Engineer: The target is a RelE/ParE family toxin from a type II toxin-antitoxin system of an unclassified Sphingomonas: MRKLRLSAVASADLRDIRQHSKTIFGAKVALDYMNGFRSVFGLLRERPLAGTVEEGLGQEVRKFSYRSHAVYYRFEDDVIDVIRILHHAQNARAQIGARQ

The starting binder is an antibody Fv: VH: QVQLVQSGAEVKKPGASVKVSCKASGYTFTRYAISWVRQAPGQGIEWMGWISPSSNYANYAQKVQGRVTMTTDRSTSTAYMDLRSLRSDDTAVYYCARTEFLWDLSSGLYYDMDVWGQGTTVTVSS VL: DVVMTQSPLSLPVTLGQPASISCRSSQSLVNSYGGNQLNWFQQRPGQSPRRLIYKASNRDSGVPDRFSGSGSGTDFTLKISRVEAEDVGFYYCMQDVQLPYTFGGGTKVEIK

Predicted structure:
């Protein structure tokens, strides 16, 4: 079974998304939104190449969109490394950079 | 073999600073975070924060926020924890630990400190 | 902060007998996915901590099956079915449900 892990900063992204959604829309909406990420991560474990390649973000970075956010990840050695989870309004280059 | 080797013991006076190093080997340094914890004599373990070498993003425990800076040097695969304005209650053994955030379909995200350094004793006394 | 309270603080045991350590949290450790984010660490004399149990009941790789974790919500237990001489040391629970991550005060297991 493939390993999926989040970078330390991606884990913070996910936590921040949960808290923001809870604050703005309430616990029920936030729970539903976060369950959608569960489905996305499940999909990426089964189909690690499902995201589109993002040439300007470094080697082998892929993007998979989910509602208002995008999951940026790398797939190497049968491991999915989630780099960031960013709102579509955020600048991915500034948040990820060319650090690879 | 995965290994974290920390710098040696330090004796400091109140008001000084200490910078503890943690050199990683045997794995790709940028693919894991480094957590820092400390253990005062005869006391439990206190989490201080973590840093991501790939982004230099750090998250600090509120209790030490403002006094601690965590950094990494990717060229030497070394993490650093710099604690300033030392007080006697900062006397502890400081540990670094290799960290990942694993996701599991059935129970979600969990925190994994799988390999620990040997510890660095910092003594703060007048 | 989530306060983690362990009992007992000291646990003298006879070799071959069971041991049980309690950890209680000031808030639920259940995450938004329904998982209990409670860990157990062992610290042998003179050594760094080593994780034994994660997600309340999952043994880490290489941990003997005499160690087991149970519980949910705010009440958790680590059991050693038959204590061996190598089990001497301190045991800590830790929550990773929210920042800052916090540890219990520890339980010293020793052979009487």
């Amino acid at each position: 079974m493939r390993k999926l892990r989040l970078s330390a900063v991606a884990s913070a992204d996910l936590r921040d998304i949960r808290q923001h959604s809870k604050t703005i829309f309430g616990a029920k909406v936030a729970l539903d939104y976060m369950n959608g990420f569960r489905s996305v991560f499940g999909l990426l474990r089964e189909r690690p190449l499902a995201g589109t390649v993002e040439e300007g973000l470094g080697q082998e970075v892929r993007k998979f969109s989910y509602r208002s956010h995008a999951v940026y990840y790398r797939f190497e050695d049968d491991v999915i490394d989630v780099i960031r989870i960013l709102h579509h309004a955020q600048n991915a280059r500034a948040q990820i950079g060319a650090r690879q | 073999q995965v290994q974290l080797v920390q710098s040696g013991a330090e004796v400091k006076k109140p008001g000084a600073s200490v910078k503890v190093s943690c050199k990683a080997s045997g794995y790709t340094f940028t693919r894991y975070a480094i957590s820092w914890v400390r253990q005062a004599p005869g006391q439990g373990i206190e989490w201080m924060g973590w840093i991501s070498p790939s982004s230099n993003y750090a998250n600090y425990a509120q209790k030490v926020q403002g006094r601690v800076t965590m950094t990494t040097d990717r060229s030497t695969s070394t993490a650093y924890m710099d604690l300033r304005s030392l007080r006697s209650d900062d006397t502890a053994v400081y540990y670094c630990a290799r960290t990942e955030f694993l996701w599991d379909l059935s129970s979600g995200l969990y925190y994994d400190m799988d390999v620990w350094g040997q510890g660095t004793t910092v003594t703060v006394s007048s | 902060d989530v306060v983690m309270t362990q009992s007992p603080l000291s646990l003298p045991v006879t070799l071959g007998q069971p041991a049980s350590i309690s950890c209680r949290s000031s808030q639920s450790l259940v995450n938004s996915y329904g998982g209990n984010q409670l860990n157990w660490f062992q610290q042998r004399p003179g050594q760094s901590p080593r994780r034994l149990i994660y997600k309340a009941s999952n043994r880490d790789s290489g941990v003997p099956d005499r160690f087991s974790g149970s519980g949910s919500g705010t009440d958790f237990t680590l059991k050693i079915s038959r204590v061996e001489a190598e089990d001497v040391g301190f045991y800590y629970c830790m929550q990773d449900v929210q920042l800052p991550y916090t540890f219990g005060g520890g339980t010293k297991v020793e052979i009487k």

Numbering runs sequentially along each chain. What does the site look like?

Analyst: Heavy CDR-H3 lies along a target strand, with heavy F101 and W103 making backbone hydrogen bonds to target L6 and L4. Their rings reach the neighbouring helices, F101 at target A8 and S11, W103 at target R38, F41 and R45. Heavy E100 forms salt bridges with target K3 and R5, and heavy R31 with target D77 and D81. CDR-H2 meets target A8 and V9, while light Y33 sits by target M34 and R38. All the structures and binding effects we discuss are computed, not measured.

Engineer: What does heavy R31D do?

Analyst: It is predicted to weaken binding greatly. The CDR-H1 arginine pairs with target D77 and D81, although it also lies near the positive target R5. The variant has no reliable modelled placement, but an aspartate would probably be repelled by those same acids.

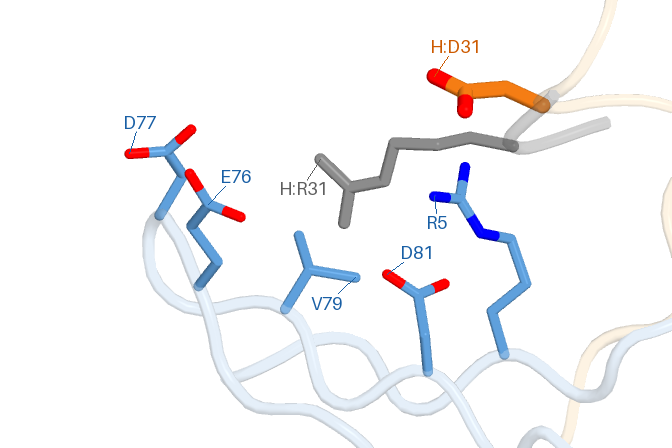
Heavy R31D near target R5, D77 and D81, with the old side chain gray, the new one orange and target residues blue. Only one of the repeated predictions is pictured each time, with dashes for its possible hydrogen bonds; the text counts only contacts that most of the models share.

Engineer: And heavy L102M+L105Q+L109H, all in CDR-H3?

Analyst: Predicted binding weakens sharply. In the parent, heavy L102 rests against target K3, heavy L109 covers target L6 and S11, and the heavy L105 backbone hydrogen-bonds to target R38. No dependable complex emerges. Making two leucines polar may cost hydrophobic contact, but the replacements cannot be separated here.

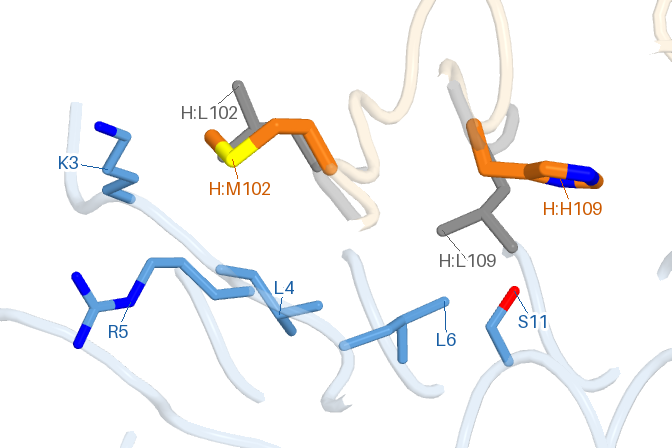
Heavy L102M and L109H beside target K3, R5, L6 and S11.

Engineer: What about heavy L102M alone?

Analyst: That is predicted to weaken binding, though less severely. Methionine is also hydrophobic, but longer and more flexible, so it may sit less securely against target K3. That is only a guess, because the placement is again uncertain.

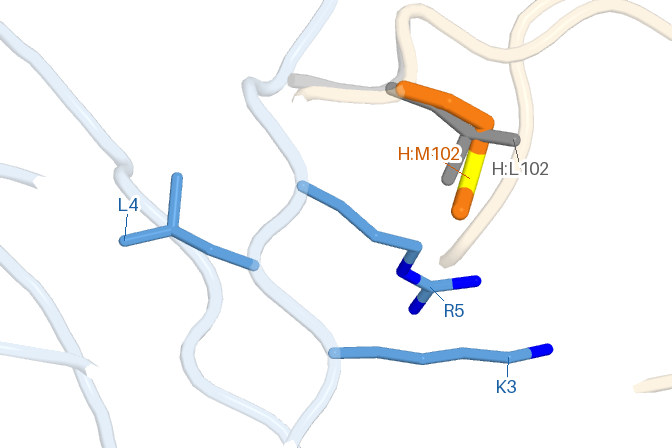
Heavy L102M next to target K3, L4 and R5.

Engineer: How does heavy S54E fare in CDR-H2?

Analyst: It is predicted to strengthen binding. The serine only grazes target R99, whereas glutamate forms a salt bridge with target R74. Its reach and negative charge seem to suit this basic edge of the site. This variant becomes the parent.

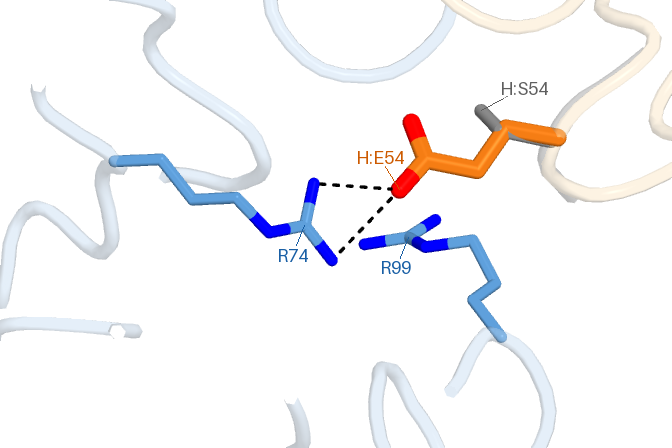
Heavy S54E with target R74 and R99.

Engineer: What happens with light S32V?

Analyst: Predicted binding strengthens, and the valine is carried forward. The CDR-L1 serine hardly meets target R18 and L31, while valine settles against R18. An arginine has a hydrocarbon stem as well as a charged tip, which may give the valine a nonpolar surface to lean on.

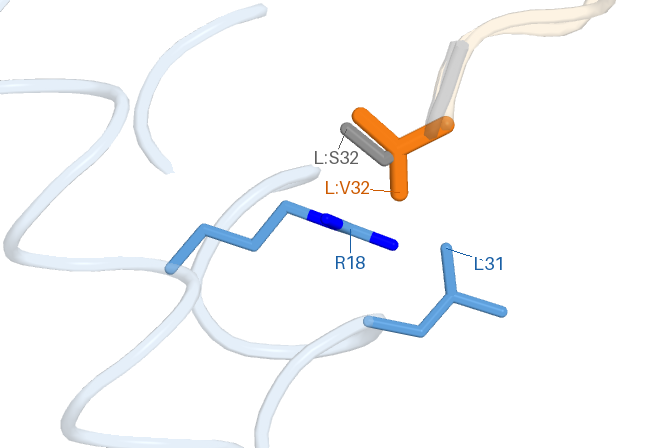
Light S32V beside target R18 and L31.

Engineer: Take heavy E54D+W103Y+L105W.

Analyst: The combination is predicted to weaken binding substantially. The shorter aspartate loses the salt bridge to target R74 and merely brushes target Q100. Tyrosine keeps the old tryptophan's contacts with target L4, R38 and F41, but adds a hydroxyl to a largely hydrophobic spot. Heavy W105 lies more fully against target R38, G42 and R45 than leucine does, yet that extra contact does not rescue the set.

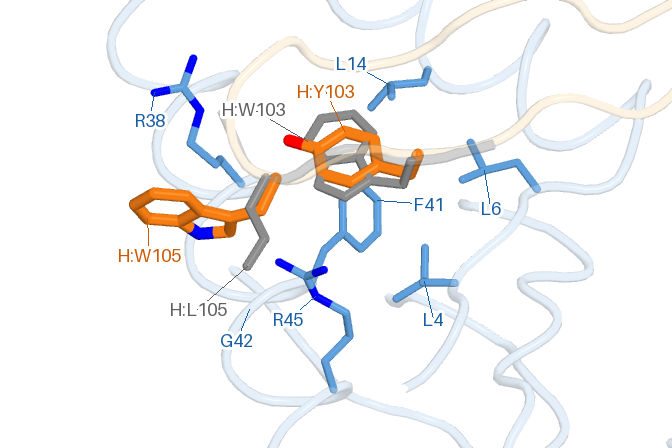
Heavy W103Y and L105W among target L4, R38, F41, G42 and R45.

Engineer: What of heavy A33G+S55D+F101A?

Analyst: Binding is predicted to weaken markedly. Heavy A101 keeps the backbone bond to target L6 but loses the ring's packing against L6, A8 and S11. Glycine gives up a faint contact with target A8, while aspartate makes fuller contact with target V9 and reaches R99. Losing the ring is a plausible cause, though it is not isolated.

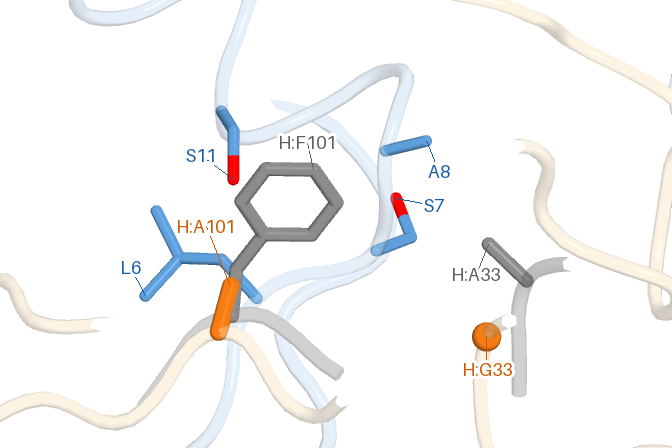
Heavy F101A and A33G near target L6, S7, A8 and S11.

Engineer: And heavy Y32Q+S55I+L109M?

Analyst: They are predicted to weaken binding by a wide margin. In the parent, heavy Y32 hydrogen-bonds to target R5, heavy S55 skims target V9, and heavy L109 covers target L6 and S11. The variant cannot be placed with any certainty, so its contacts offer no explanation.

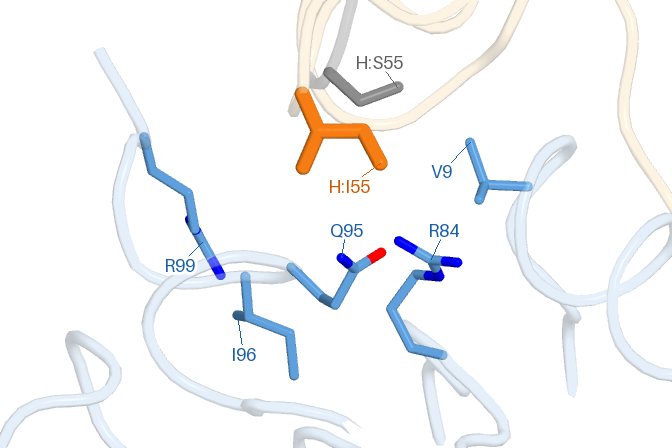
Heavy S55I near target V9, R84, Q95 and R99.

Engineer: How about heavy N56G+Y57K+W103F?

Analyst: This set is predicted to strengthen binding and becomes the parent. Heavy F103 preserves the backbone bond to target L4 and the packing with L4, R38 and F41. Lysine takes over tyrosine's contact with target V9, and heavy position 56 has no lasting contact either way. Heavy L105 now rests on target F41 and G42, and light V32 reaches target M34. The smaller ring may let the interface settle closer, but the credit belongs to the group.

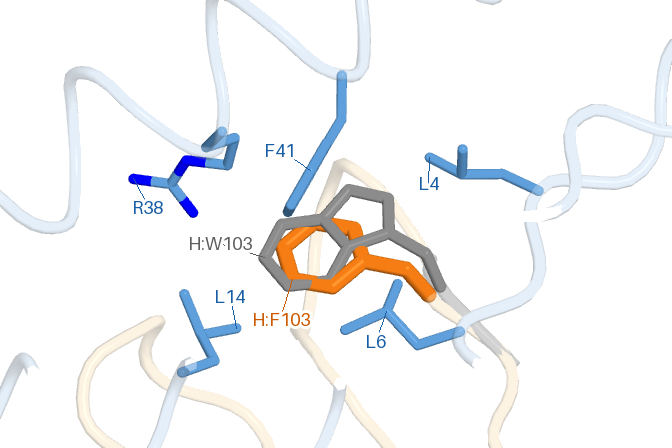
Heavy W103F among target L4, L6, L14, R38 and F41.

Engineer: What do heavy S52M+E100W+L102F do?

Analyst: They are predicted to weaken binding heavily. Tryptophan spreads over target R5, L6, S7 and D81 but forfeits glutamate's salt bridges with K3 and R5. Methionine reaches target S7, phenylalanine keeps leucine's contacts with target K3 and R5, and heavy F103 loses its packing with target L4. Added bulk seems a poor substitute for charge pairing here.

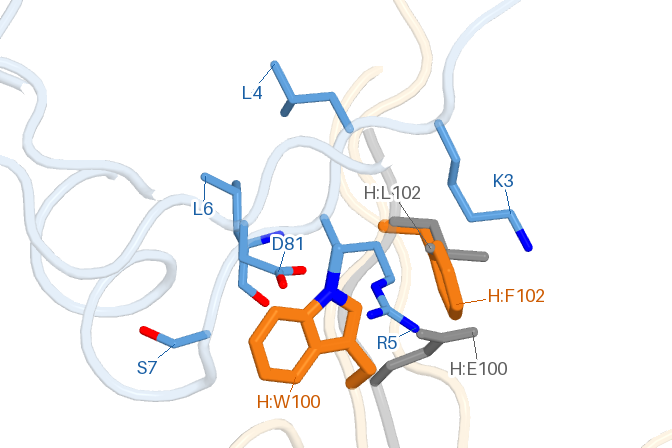
Heavy E100W and L102F along target K3, R5, L6, S7 and D81.

Engineer: What comes of heavy P53A+L102I+D104E?

Analyst: Predicted binding is about unchanged, so the parent stays. Heavy positions 53 and 104 make no steady contact before or after. Isoleucine holds target K3 but lets go of R5. Heavy F103 loses packing with target L4, while heavy R31 gains a backbone bond to target R5. These shifts may be minor or may offset one another.

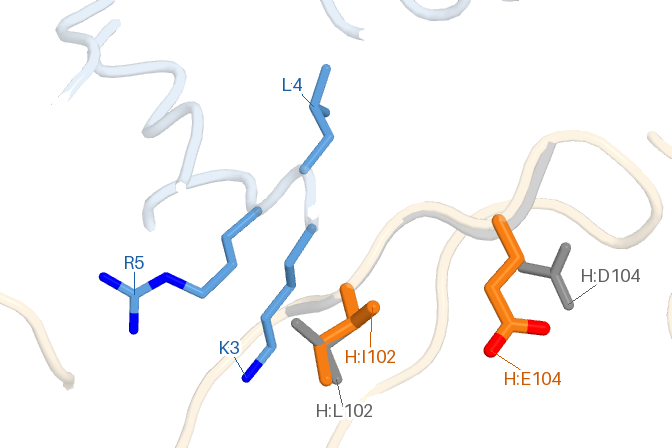
Heavy L102I and D104E with target K3, L4 and R5.

Engineer: Consider heavy L109G + light V32T.

Analyst: The pair is predicted to weaken binding considerably. Threonine keeps valine's contacts with target R18 and M34 and adds a hydrogen bond to R18. Glycine, however, abandons target L6 and S11 and may loosen CDR-H3, making it the likelier cause. Heavy Y32 also loses its hydrogen bond to target R5.

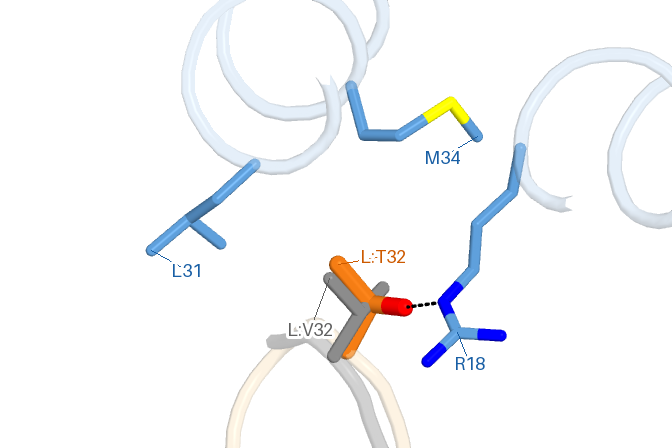
Light V32T beside target R18, L31 and M34.

Engineer: And heavy Y32G+F101S?

Analyst: Binding is predicted to weaken greatly. Glycine removes the hydrogen bond to target R5. Serine stays against target L6, keeping the backbone bond, and hydrogen-bonds to S11, but no longer covers A8. The salt bridges from heavy R31 to target D77 and from heavy E100 to target K3 also go. New hydrogen bonds apparently cannot make up for two missing rings.

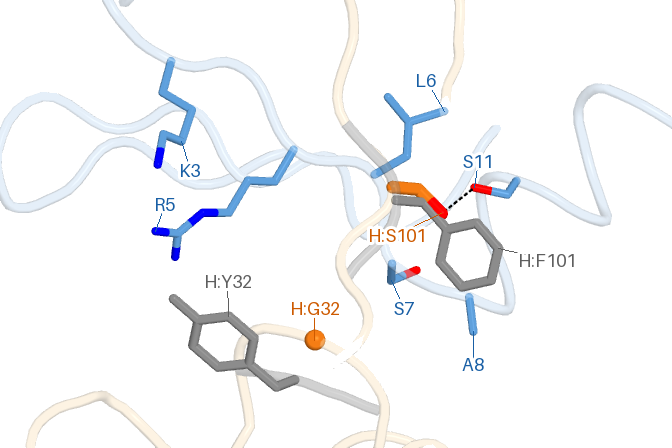
Heavy F101S and Y32G near target K3, R5, L6, A8 and S11.

Engineer: What does light D60A do?

Analyst: It leaves predicted binding essentially the same and is not kept. Neither side chain has a steady target contact from this CDR-L2 position, which probably explains why removing the charge matters little.

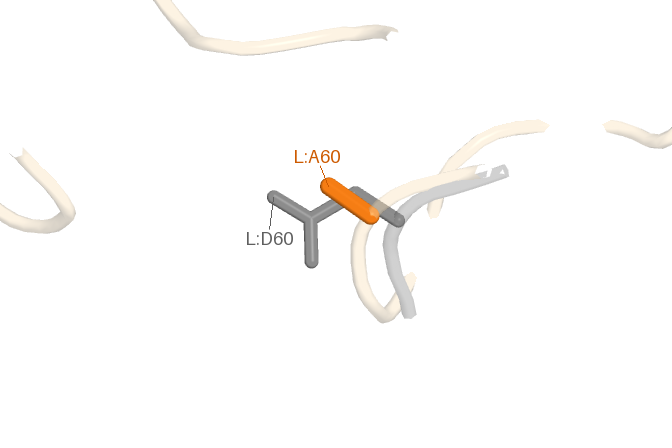
Light D60A, with no target residue close enough to be drawn.

Engineer: How do heavy F103M+L105F fare?

Analyst: They are predicted to weaken binding sharply. Methionine retains target L4 and F41 but loses R38, whose flat, charged end can favor an aromatic neighbour. Heavy F105 meets the same target F41, G42 and R45 as leucine. Either the missing ring or crowding by the new one could be responsible.

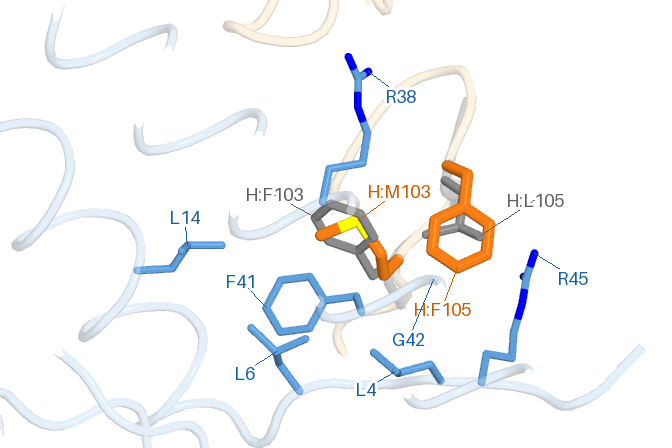
Heavy F103M and L105F among target L4, R38, F41, G42 and R45.

Engineer: What about heavy L105W+S106Y?

Analyst: Predicted binding weakens a great deal. Leucine lies across target F41, G42 and R45. Tryptophan shifts to R38, S39 and G42, with a backbone bond to R38, while tyrosine only grazes R38, as serine does. A large ring may fit this helix face poorly, although heavy position 105 is not changed alone.

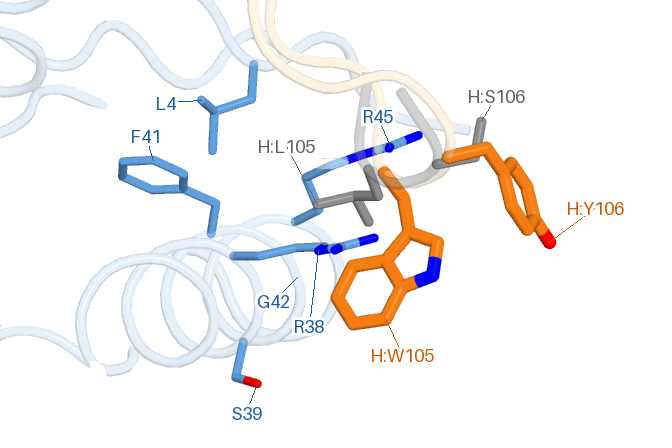
Heavy L105W and S106Y by target R38, S39, F41, G42 and R45.

Engineer: And heavy F101Y?

Analyst: It is predicted to weaken binding severely. Phenylalanine fits against target L6, A8 and S11, and tyrosine yields no trustworthy complex. The only difference is a hydroxyl, which may lack room or a hydrogen-bonding partner there.

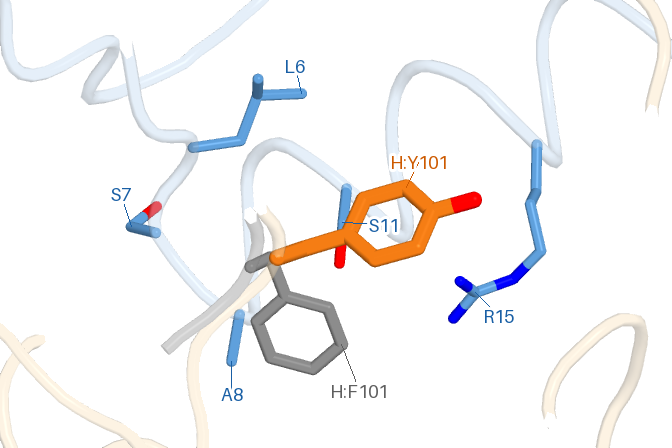
Heavy F101Y near target L6, A8, S11 and R15.

Engineer: What happens with heavy S52D + light Y33W?

Analyst: The pair is predicted to strengthen binding, and both are kept. Tryptophan retains tyrosine's packing with target M34 and R38 and its hydrogen bond to the M34 backbone. It also reaches target L14, and its own backbone bonds to R38. Aspartate rests against target V9, which serine only skims. The larger ring plausibly fills the space between the helices better, but the two contributions are not separated.

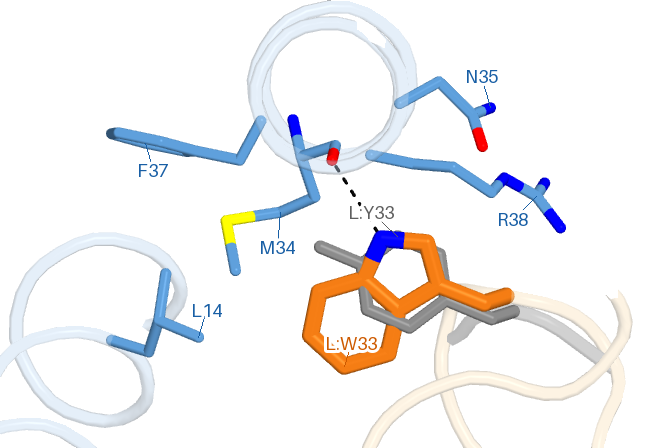
Light Y33W among target L14, M34, N35 and R38.

Engineer: Which design is best overall?

Analyst: That variant, which carries heavy S52D+S54E+N56G+Y57K+W103F and light S32V+Y33W. It is predicted to bind far more strongly than the start, with a confidently modelled interface.

Its sequence is: VH: QVQLVQSGAEVKKPGASVKVSCKASGYTFTRYAISWVRQAPGQGIEWMGWIDPESGKANYAQKVQGRVTMTTDRSTSTAYMDLRSLRSDDTAVYYCARTEFLFDLSSGLYYDMDVWGQGTTVTVSS VL: DVVMTQSPLSLPVTLGQPASISCRSSQSLVNVWGGNQLNWFQQRPGQSPRRLIYKASNRDSGVPDRFSGSGSGTDFTLKISRVEAEDVGFYYCMQDVQLPYTFGGGTKVEIK

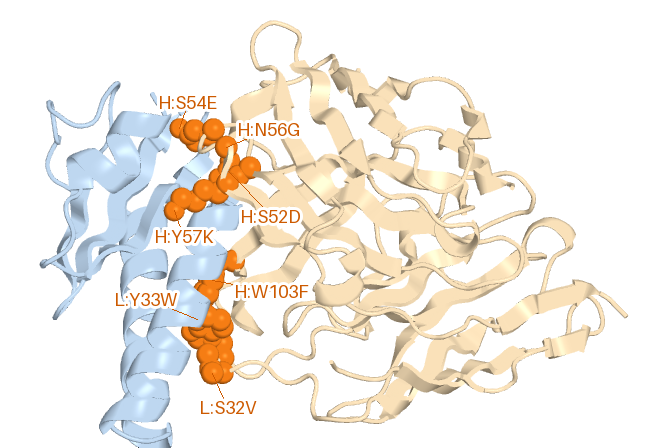
The whole final complex, with the target pale blue, the binder pale orange and the side chains that differ from the start as orange spheres.

Engineer: So what does this target want from a binder?

Analyst: The predictions favor a CDR-H3 that pairs its backbone with target L4 and L6 and carries well-fitted hydrophobic side chains. That means phenylalanine at heavy 101, phenylalanine at heavy 103, where tryptophan also serves, and leucine or perhaps isoleucine at heavy 102. Leucine is also favored at heavy 105 and 109, though those positions only change alongside others.

Around that core, they favor matched charges: heavy R31 for target D77 and D81, heavy E100 for target K3 and R5, and heavy E54 for target R74. On the light chain, they favor valine at 32 against target R18 and, from a paired replacement, tryptophan at 33 between target L14, M34 and R38.

They argue against reversing the charge at heavy 31, adding a hydroxyl to heavy F101 and putting methionine at heavy 102. Less directly, they disfavor shrinking heavy 32, 101 or 109, placing large rings at heavy 105, and trading salt bridges for bulk.